# Tuning a nanobody against a Streptomyces CATRA-associated protein

A glutamate stands on one helix of this target, and the starting nanobody's CDR2 loop gathered around it, making hydrogen bonds through its backbone. The target is a CATRA-Associated Small Protein domain-containing protein from Streptomyces, possibly just one domain of it. All structures and binding effects described here were computed, not measured.

Target sequence: MNDDRWARAAEDALTVLELLPDMEATPQEWARVEQLLATAVETAADRRDAEALTAAIREVKDLTGAYHGPARLPEQPPQPPGPPVLDRIPKLVQKIGRLLPGSDA

Starting nanobody: QVQLQESGGGLVQAGGSLRLSCAASGTTVSSYLMGWYRQAPGKEREFVATILKLGLTVYADSVKGRFTISRDNAKNTVYLQMNSLKPEDTAVYYCAVIDFSDGARAYWGQGTQVTVSS

The predicted pose of the binder on its target:
Amino acid sequence: MNDDRWARAAEDALTVLELLPDMEATPQEWARVEQLLATAVETAADRRDAEALTAAIREVKDLTGAYHGPARLPEQPPQPPGPPVLDRIPKLVQKIGRLLPGSDA
Amino acid sequence: QVQLQESGGGLVQAGGSLRLSCAASGTTVSSYLMGWYRQAPGKEREFVATILKLGLTVYADSVKGRFTISRDNAKNTVYLQMNSLKPEDTAVYYCAVIDFSDGARAYWGQGTQVTVSS
């Protein structure tokens, strides 16, 4: 069976990654997003682990989808992602998409 | 059945431009991830560019700023505009698609030759 669970997880992950540059989150939330992308998301993509990918992407959605009202002291205001997040997106897209020579056709 | 047909390859002098096309049938380009790879003689096939479902584009470092991937949903076709071509861009260029409705399987075209002379 050609991993319907992987296909669904991969499509969702790619959609989330595609939207990240347009989102806002606190600096602390972006630090956690970077950690998730560098560890959980990348590892799940390397192993084609649908359950792990789904769980990691859900946490990314929760961090970036929350409503952020006016900043409370000492909380910093929401902002767009910086280079540590943005620079990881292209590699993850390639891993999750896995357009490799010799792939099944 | 998914079929991909590349066109637009040819011989061009360094500094020139070419536009490659990839017409898809049996799938829709707007619903899937499509991309371009290339393979030079004696080398492994390497990633060139991809366009995601919502339009995000990703490029290999070696082509960034010179190549542009785009999509025409009405024609079910993906394009690769190649500007400022260099001899090291010489390769067979392949279109590929991932069909998420079919277990995220990858499908490949037969390729089109691009030759850049110095």
């Amino acid at each position: 069976m050609n991993d319907d669970r992987w296909a669904r997880a991969a499509e969702d992950a790619l959609t989330v990654l595609e939207l990240l540059p347009d989102m806002e989150a606190t600096p602390q939330e972006w630090a956690r997003v970077e950690q998730l992308l560098a560890t959980a998301v990348e590892t799940a993509a390397d192993r084609r682990d649908a359950e792990a990918l789904t769980a990691a992407i859900r946490e990314v959605k929760d961090l970036t989808g929350a409503y952020h009202g006016p900043a409370r002291l000492p909380e910093q205001p929401p902002q767009p992602p910086g280079p540590p997040v943005l620079d990881r997106i292209p590699k993850l897209v390639q891993k999750i998409g896995r357009l490799l020579p010799g792939s099944d056709a | 059945q998914v079929q991909l047909q590349e066109s637009g390859g040819g011989l061009v002098q360094a500094g020139g431009s070419l536009r490659l096309s990839c017409a898809a049938s049996g799938t829709t380009v707007s619903s899937y991830l499509m991309g371009w790879y290339r393979q030079a003689p004696g080398k492994e096939r390497e990633f060139v560019a991809t366009i995601l479902k919502l339009g995000l584009t990703v490029y290999a470092d070696s082509v960034k700023g010179r190549f542009t991937i785009s999509r025409d949903n009405a024609k079910n076709t993906v394009y690769l505009q190649m500007n400022s071509l260099k001899p090291e861009d010489t390769a067979v260029y392949y279109c590929a698609v991932i069909d998420f409705s079919d277990g995220a399987r990858a499908y490949w075209g037969q390729g089109t030759q691009v030759t850049v002379s110095s």

Residues are numbered sequentially along each chain, without an antibody numbering scheme. The glutamate is target Glu18. Nearby, CDR3 lay against the same helix from Ala7 to Leu14, while the framework reached target Gln94 and Leu99. Each design was built on, and compared with, the best so far, called the incumbent. Replacements are always in the nanobody.

## 1. Position 104

The first design put isoleucine in place of Ala104, a CDR3 residue resting against target Ala7. Predicted affinity decreased. Isoleucine still touched Ala7, but nanobody Phe100 lost target Ala10, so the larger side chain may have nudged the loop out of position.

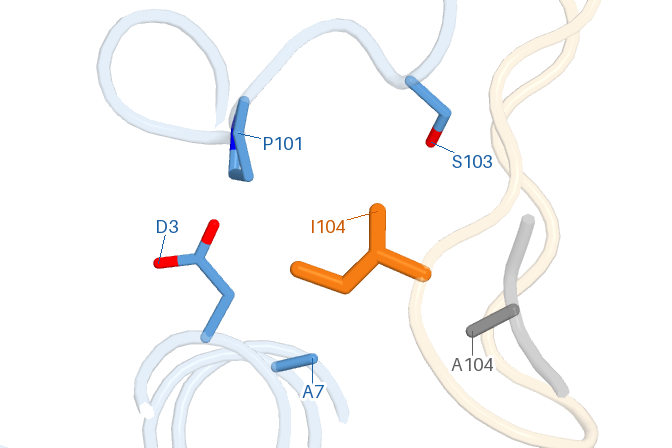
Isoleucine in place of Ala104 near target Asp3, Ala7 and Pro101, with the old binder overlaid on the new pose (old side chain gray, new orange, target residues blue). Throughout, dashed lines are the polar contacts of just the one model drawn; the discussion ignores those that don't recur across predictions.

## 2. Position 100

Phe100 in CDR3 spread across target Ala7, Ala10, Glu11 and Leu14. With leucine in its place, the design came out behind in the prediction. Leucine reached only Glu11, and the contacts of nanobody Ala104 with Ala7 and Trp108 with Leu99 also went. The small target alanines probably leave a shallow surface that a broad ring covers better.

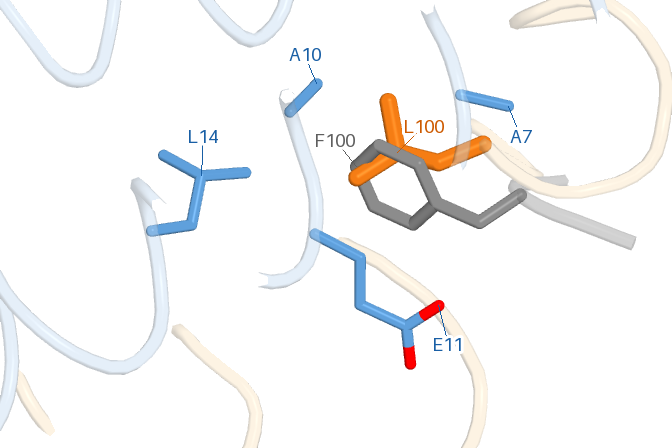
Leucine in place of Phe100, with target Ala7, Ala10, Glu11 and Leu14.

## 3. Positions 35 and 104

Glutamate went in place of Gly35, a CDR1 residue with no steady target contact, and threonine in place of Ala104, beside target Ala7. The result was a large predicted loss, with no reliable binding pose. Position 35 typically sits in a tight part of the nanobody fold, where a charge could be disruptive, but neither replacement was tested alone.

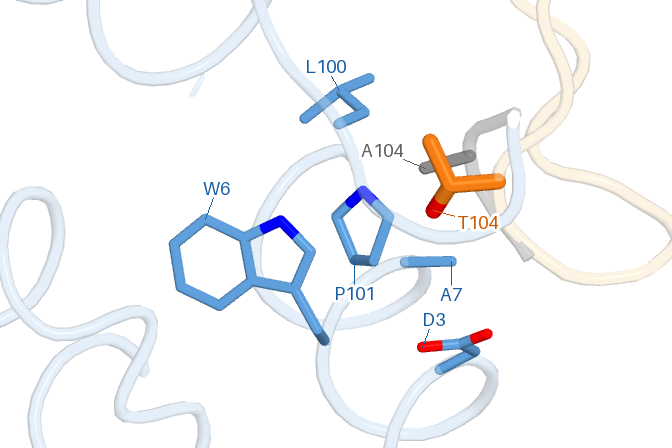
Threonine in place of Ala104, with target Asp3, Trp6 and Ala7.

## 4. Position 106

Next came valine in place of Ala106, which grazed target Asp104 and Ala105 from CDR3. Computed binding was essentially unchanged, and the incumbent stayed. Valine merely brushed target Gly102, while nanobody Trp108 lost Leu99. The target's tail apparently offered no pocket for the extra bulk.

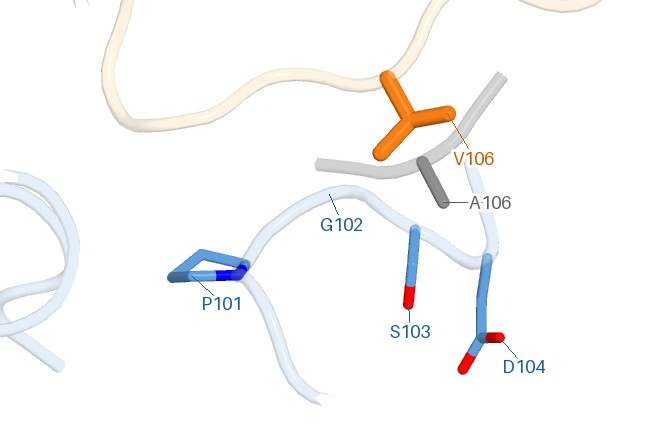
Valine in place of Ala106, with target Pro101 through Asp104.

## 5. Position 103

Gly103 in CDR3 lightly touched target Asn2, Asp4 and Ala7. Isoleucine in its place was computed to be unfavorable. It only skimmed Asp4 and Ala7, so it may have cost the loop glycine's backbone freedom while burying little in return.

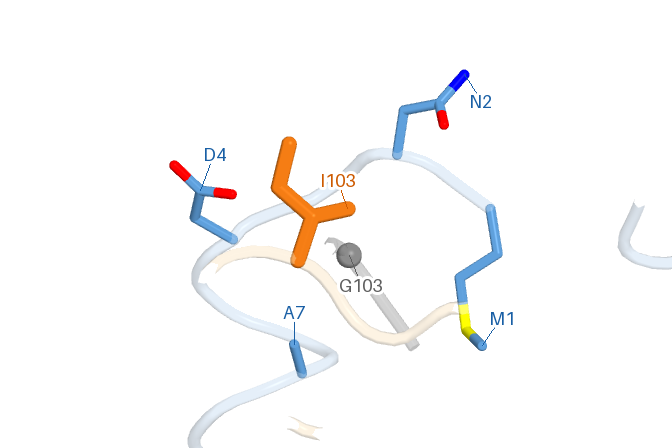
Isoleucine in place of Gly103, with target Asn2, Asp4 and Ala7.

## 6. Position 33

This design had methionine in place of Leu33, a CDR1 residue lying against target Leu14. Predicted affinity increased, and it became the incumbent. Methionine touched target Gly97 instead. Its slender, flexible side chain may settle more easily between the target's helices than branched leucine does.

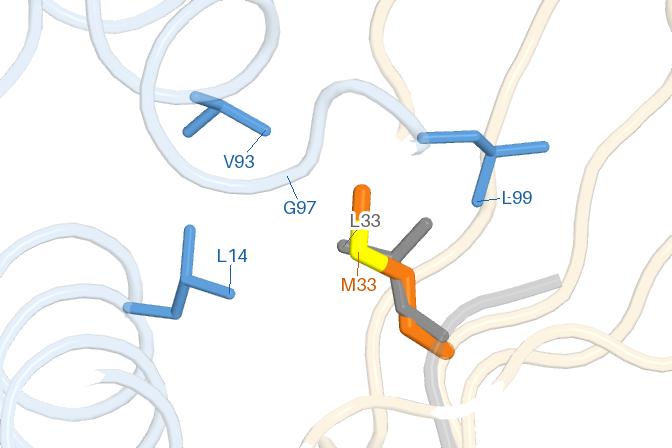
Methionine in place of Leu33, with target Leu14, Val93 and Gly97.

## 7. Positions 55 and 58

In CDR2, tyrosine went in place of Gly55, whose backbone bonded to target Glu18, and isoleucine in place of Val58, which lay on Pro90, Val93 and Gln94. Computed binding went down sharply. Tyr55 kept the bond and added a hydrogen bond to Glu18's backbone, while Ile58 lost Pro90. Strain in the turn or poorer packing could each be responsible.

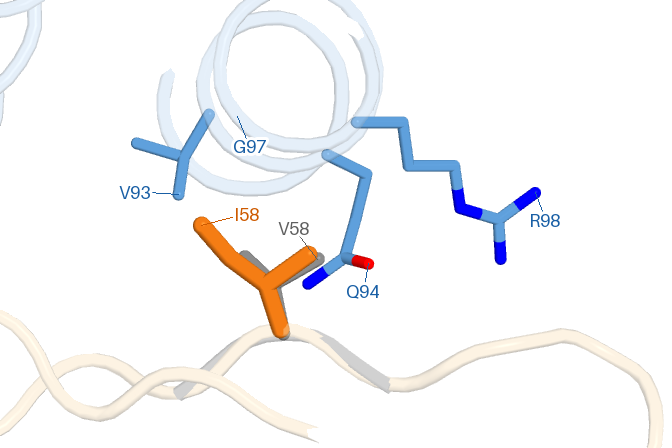
Isoleucine in place of Val58 near target Val93 and Gln94, with the old binder overlaid on the new pose.

## 8. Position 33

Tyrosine was tried in place of Met33, the incumbent's contact with target Gly97. This was a predicted loss, although tyrosine touched Leu14, Val93 and Gly97 and hydrogen-bonded to the backbone of Val93. The contacts do not explain it. Perhaps a rigid ring, like branched leucine, fits this space less comfortably than methionine.

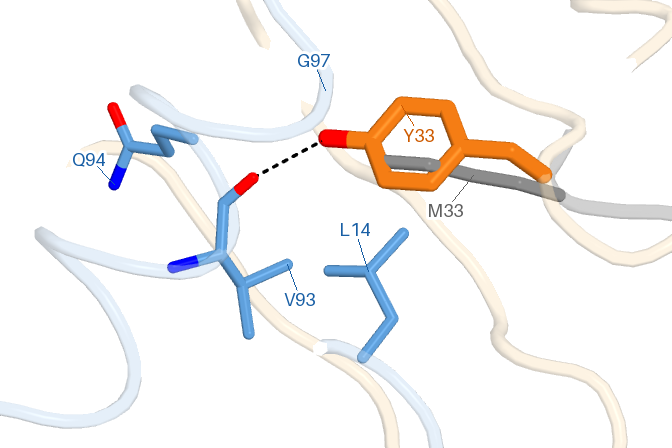
Tyrosine in place of Met33, with target Leu14, Val93 and Gly97.

## 9. Position 56

Leu56 in CDR2 leaned on target Glu18 and bonded to it through the backbone. Serine in its place came out far behind in the prediction. Serine kept those contacts and added a hydrogen bond to Glu18, but nanobody Val58 lost Gln94 and Phe100 lost Ala7. Leucine's nonpolar bulk probably steadies the loop and shields its backbone bonds from water, which a small hydroxyl side chain cannot do.

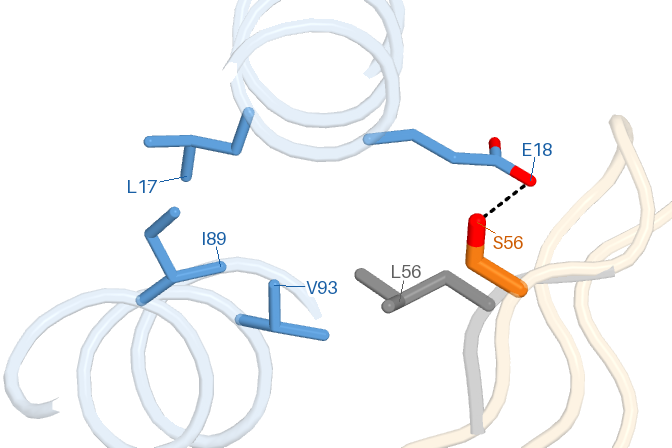
Serine in place of Leu56, with target Leu17, Glu18, Ile89 and Val93.

## 10. Position 32

Histidine went in place of Tyr32, a CDR1 residue without a steady target contact. Computed binding went up, making this the incumbent. Histidine had no steady contact either, so the cause is unclear; an indirect effect on loop shape is possible.

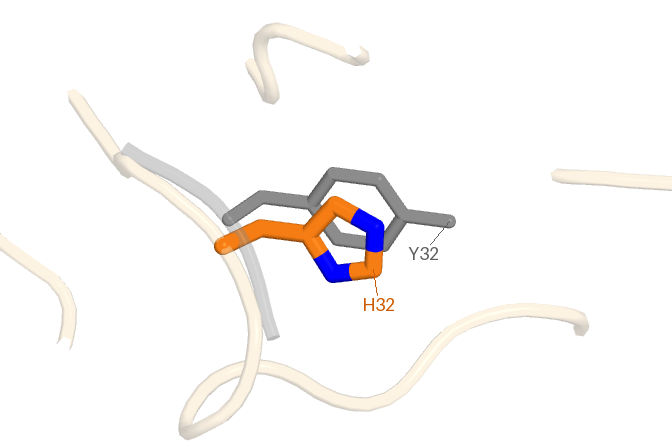
Histidine in place of Tyr32, with no target residue close enough to draw.

## 11. Positions 56 and 100

This design paired tyrosine in place of Leu56, on target Glu18, with glutamine in place of Phe100, on the patch from Ala7 to Leu14. Predicted affinity decreased steeply, and the pose became uncertain. Polar glutamine seems a poor cover for that largely nonpolar patch, though the ring at 56 may also have contributed.

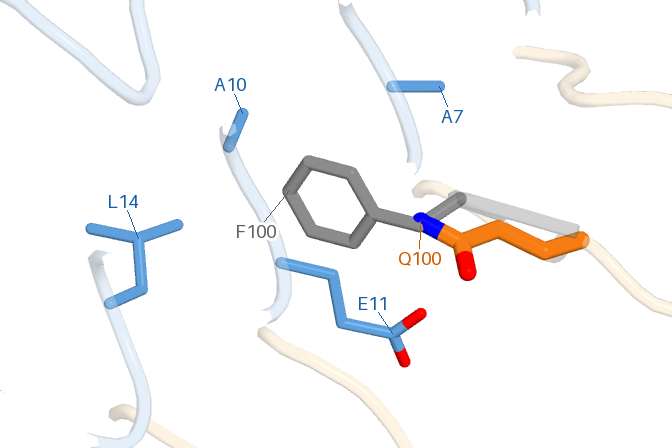
Glutamine in place of Phe100 near target Ala7, Ala10, Glu11 and Leu14, with the variant overlaid on the earlier pose.

## 12. Positions 53 and 55

Asparagine went in place of Lys53, which formed a salt bridge from CDR2 to target Glu11, and aspartate in place of Gly55, a backbone partner of Glu18. The pair was computed to be strongly unfavorable. Asn53 gained a backbone bond to Glu18, but the salt bridge vanished and Asp55 only grazed Glu18. Removing a positive charge and adding a negative one probably suited this acidic helix badly.

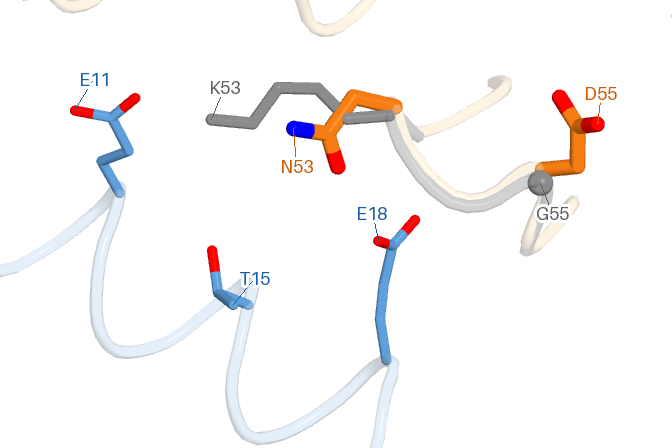
Asparagine in place of Lys53 and aspartate in place of Gly55, with target Glu11, Thr15 and Glu18.

## 13. Positions 56 and 100

Here glutamine stood in place of Leu56, against target Glu18, and tyrosine in place of Phe100, over Ala7, Ala10, Glu11 and Leu14. A large predicted loss followed, and no dependable pose emerged. Tyrosine adds only a hydroxyl, but cannot be judged separately: losing leucine at 56 had already been costly alone.

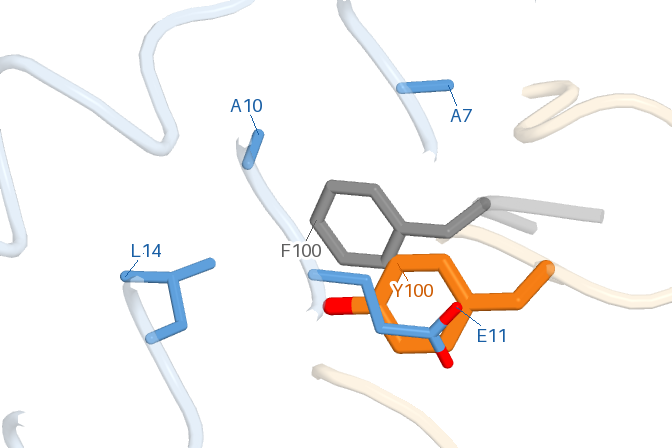
Tyrosine in place of Phe100 near target Ala7, Ala10, Glu11 and Leu14, with the variant overlaid on the earlier pose.

## 14. Position 54

Leu54 in CDR2 nestled against target Glu18 and Leu19, with a backbone bond to Glu18. With isoleucine in its place, computed binding went down. The contacts were the same and offer no explanation, though branching next to the backbone may suit this turn less well.

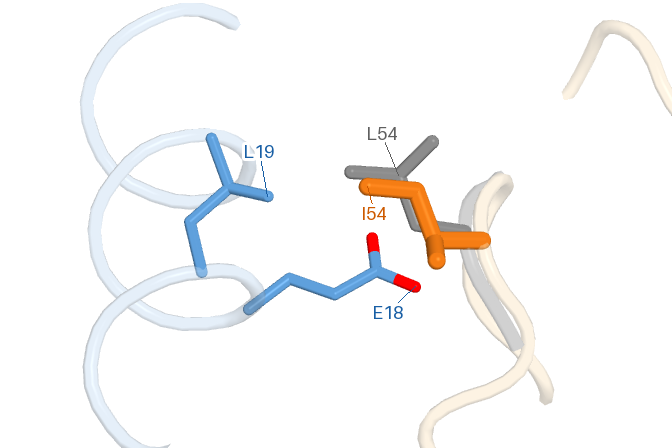
Isoleucine in place of Leu54, with target Glu18 and Leu19.

## 15. Positions 104 and 107

In CDR3, valine went in place of Ala104, by now only brushing target Ala7 and Ser103, and arginine in place of Tyr107, which rested on target Ala105. The design came out ahead in the prediction and became the incumbent.

Val104 sat firmly against Ala7, while Arg107 scarcely reached Ala105. Elsewhere, nanobody Tyr59 gained a backbone bond to Gln94, and Met33 lost Gly97. Valine may fill a space that isoleucine overfilled, or arginine may complement the target's net negative charge. The credit cannot be divided.

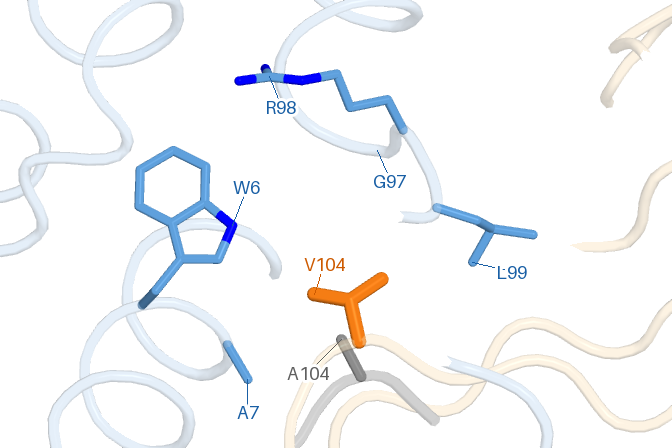
Valine in place of Ala104, with target Trp6, Ala7 and Leu99.

## 16. Positions 55 and 100

Histidine was put in place of Gly55, bonded to target Glu18, and arginine in place of Phe100, spanning Ala7 to Leu14. Predicted affinity decreased greatly, and the nanobody could not be placed with confidence. Arginine might in principle pair with Glu11, but the design gave up both a nonpolar ring and a flexible turn residue, and either could have mattered.

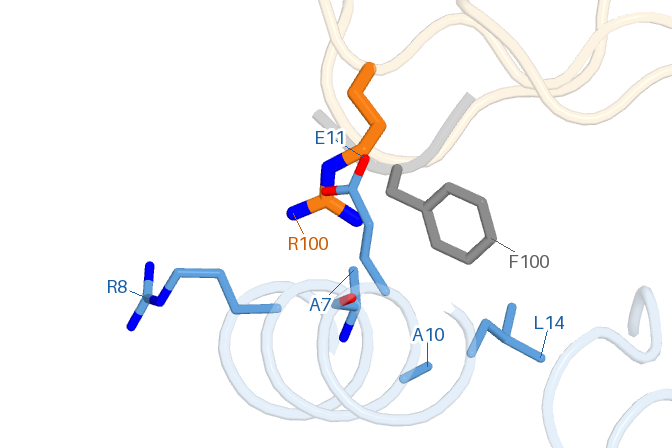
Arginine in place of Phe100 near target Ala7, Arg8, Glu11 and Leu14, with the variant overlaid on the earlier pose.

## 17. Positions 54 and 98

Arginine went in place of Leu54, on target Glu18 and Leu19, and methionine in place of Ile98, a CDR3 contact of target Leu99. The combination was computed to be unfavorable. Both kept their contacts, and Arg54 added a salt bridge to Asp22, but nanobody Phe100 lost Ala10 and Arg105 lost target Ala105. An exposed salt bridge may have been too little to offset looser CDR3 packing.

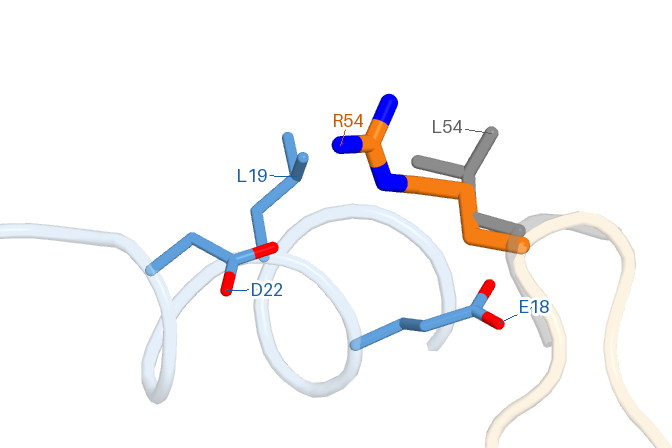
Arginine in place of Leu54, with target Glu18, Leu19 and Asp22.

## 18. Positions 54 and 105

Asparagine was tried in place of Leu54, at target Glu18 and Leu19, with tyrosine in place of Arg105, which lay along target Ser103 and Ala105 from CDR3. The design came out far behind in the prediction, in a different pose. Asn54 only grazed Pro21 and Asp22, while Tyr105 settled on Gln94, Gly97 and Arg98. Those new contacts apparently could not make up for leaving Glu18, though which replacement drove the shift is unknown.

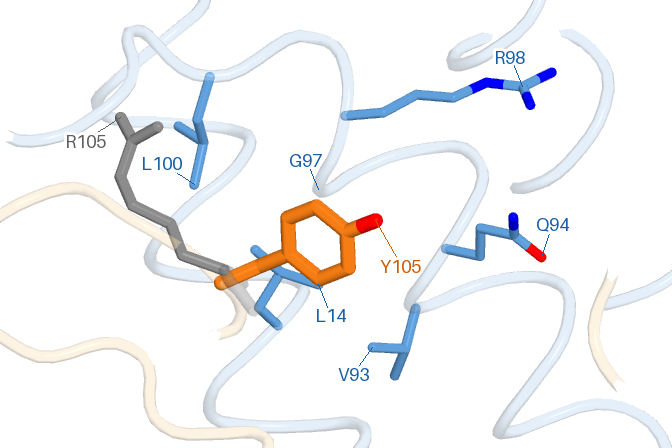
Tyrosine in place of Arg105 near target Gln94, Gly97 and Arg98, with the old binder overlaid on the new pose.

## The overall best design

Design 15 finished as the incumbent, carrying His32, Met33, Val104 and Arg107. It was a large predicted gain over the start, with a confidently modelled interface.

Final nanobody: QVQLQESGGGLVQAGGSLRLSCAASGTTVSSHMMGWYRQAPGKEREFVATILKLGLTVYADSVKGRFTISRDNAKNTVYLQMNSLKPEDTAVYYCAVIDFSDGVRARWGQGTQVTVSS

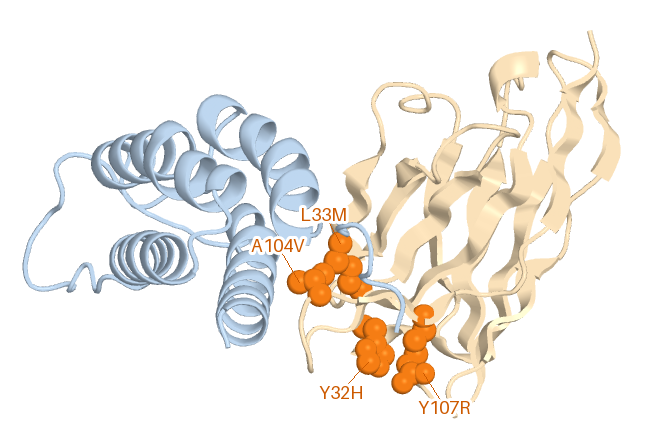
The final complex, with the target pale blue, the nanobody pale orange and side chains that differ from the start as orange spheres.

## What this target wants

The predictions favor a CDR2 turn that offers its backbone to target Glu18, with leucines at 54 and 56 around Gly55, and a positive Lys53 facing target Glu11. They favor phenylalanine at 100 over the Ala7 to Leu14 patch. Nonpolar and aromatic residues complete the modelled interface: Leu52 and Val58 on target Val93, Phe47 on Gln94, and Tyr37, Ile98 and Trp108 on Leu99.

Around that core, they favor flexible methionine at 33, histidine at 32 for unclear reasons, and Val104 together with Arg107. They disfavor isoleucine at 54, 103 or 104, tyrosine at 33, and shrinking Leu56 or Phe100. Every design that replaced Gly55 lost heavily in predicted affinity, though always alongside another replacement. Above all, they favor keeping the snug fit over trading it for an extra hydrogen bond or salt bridge.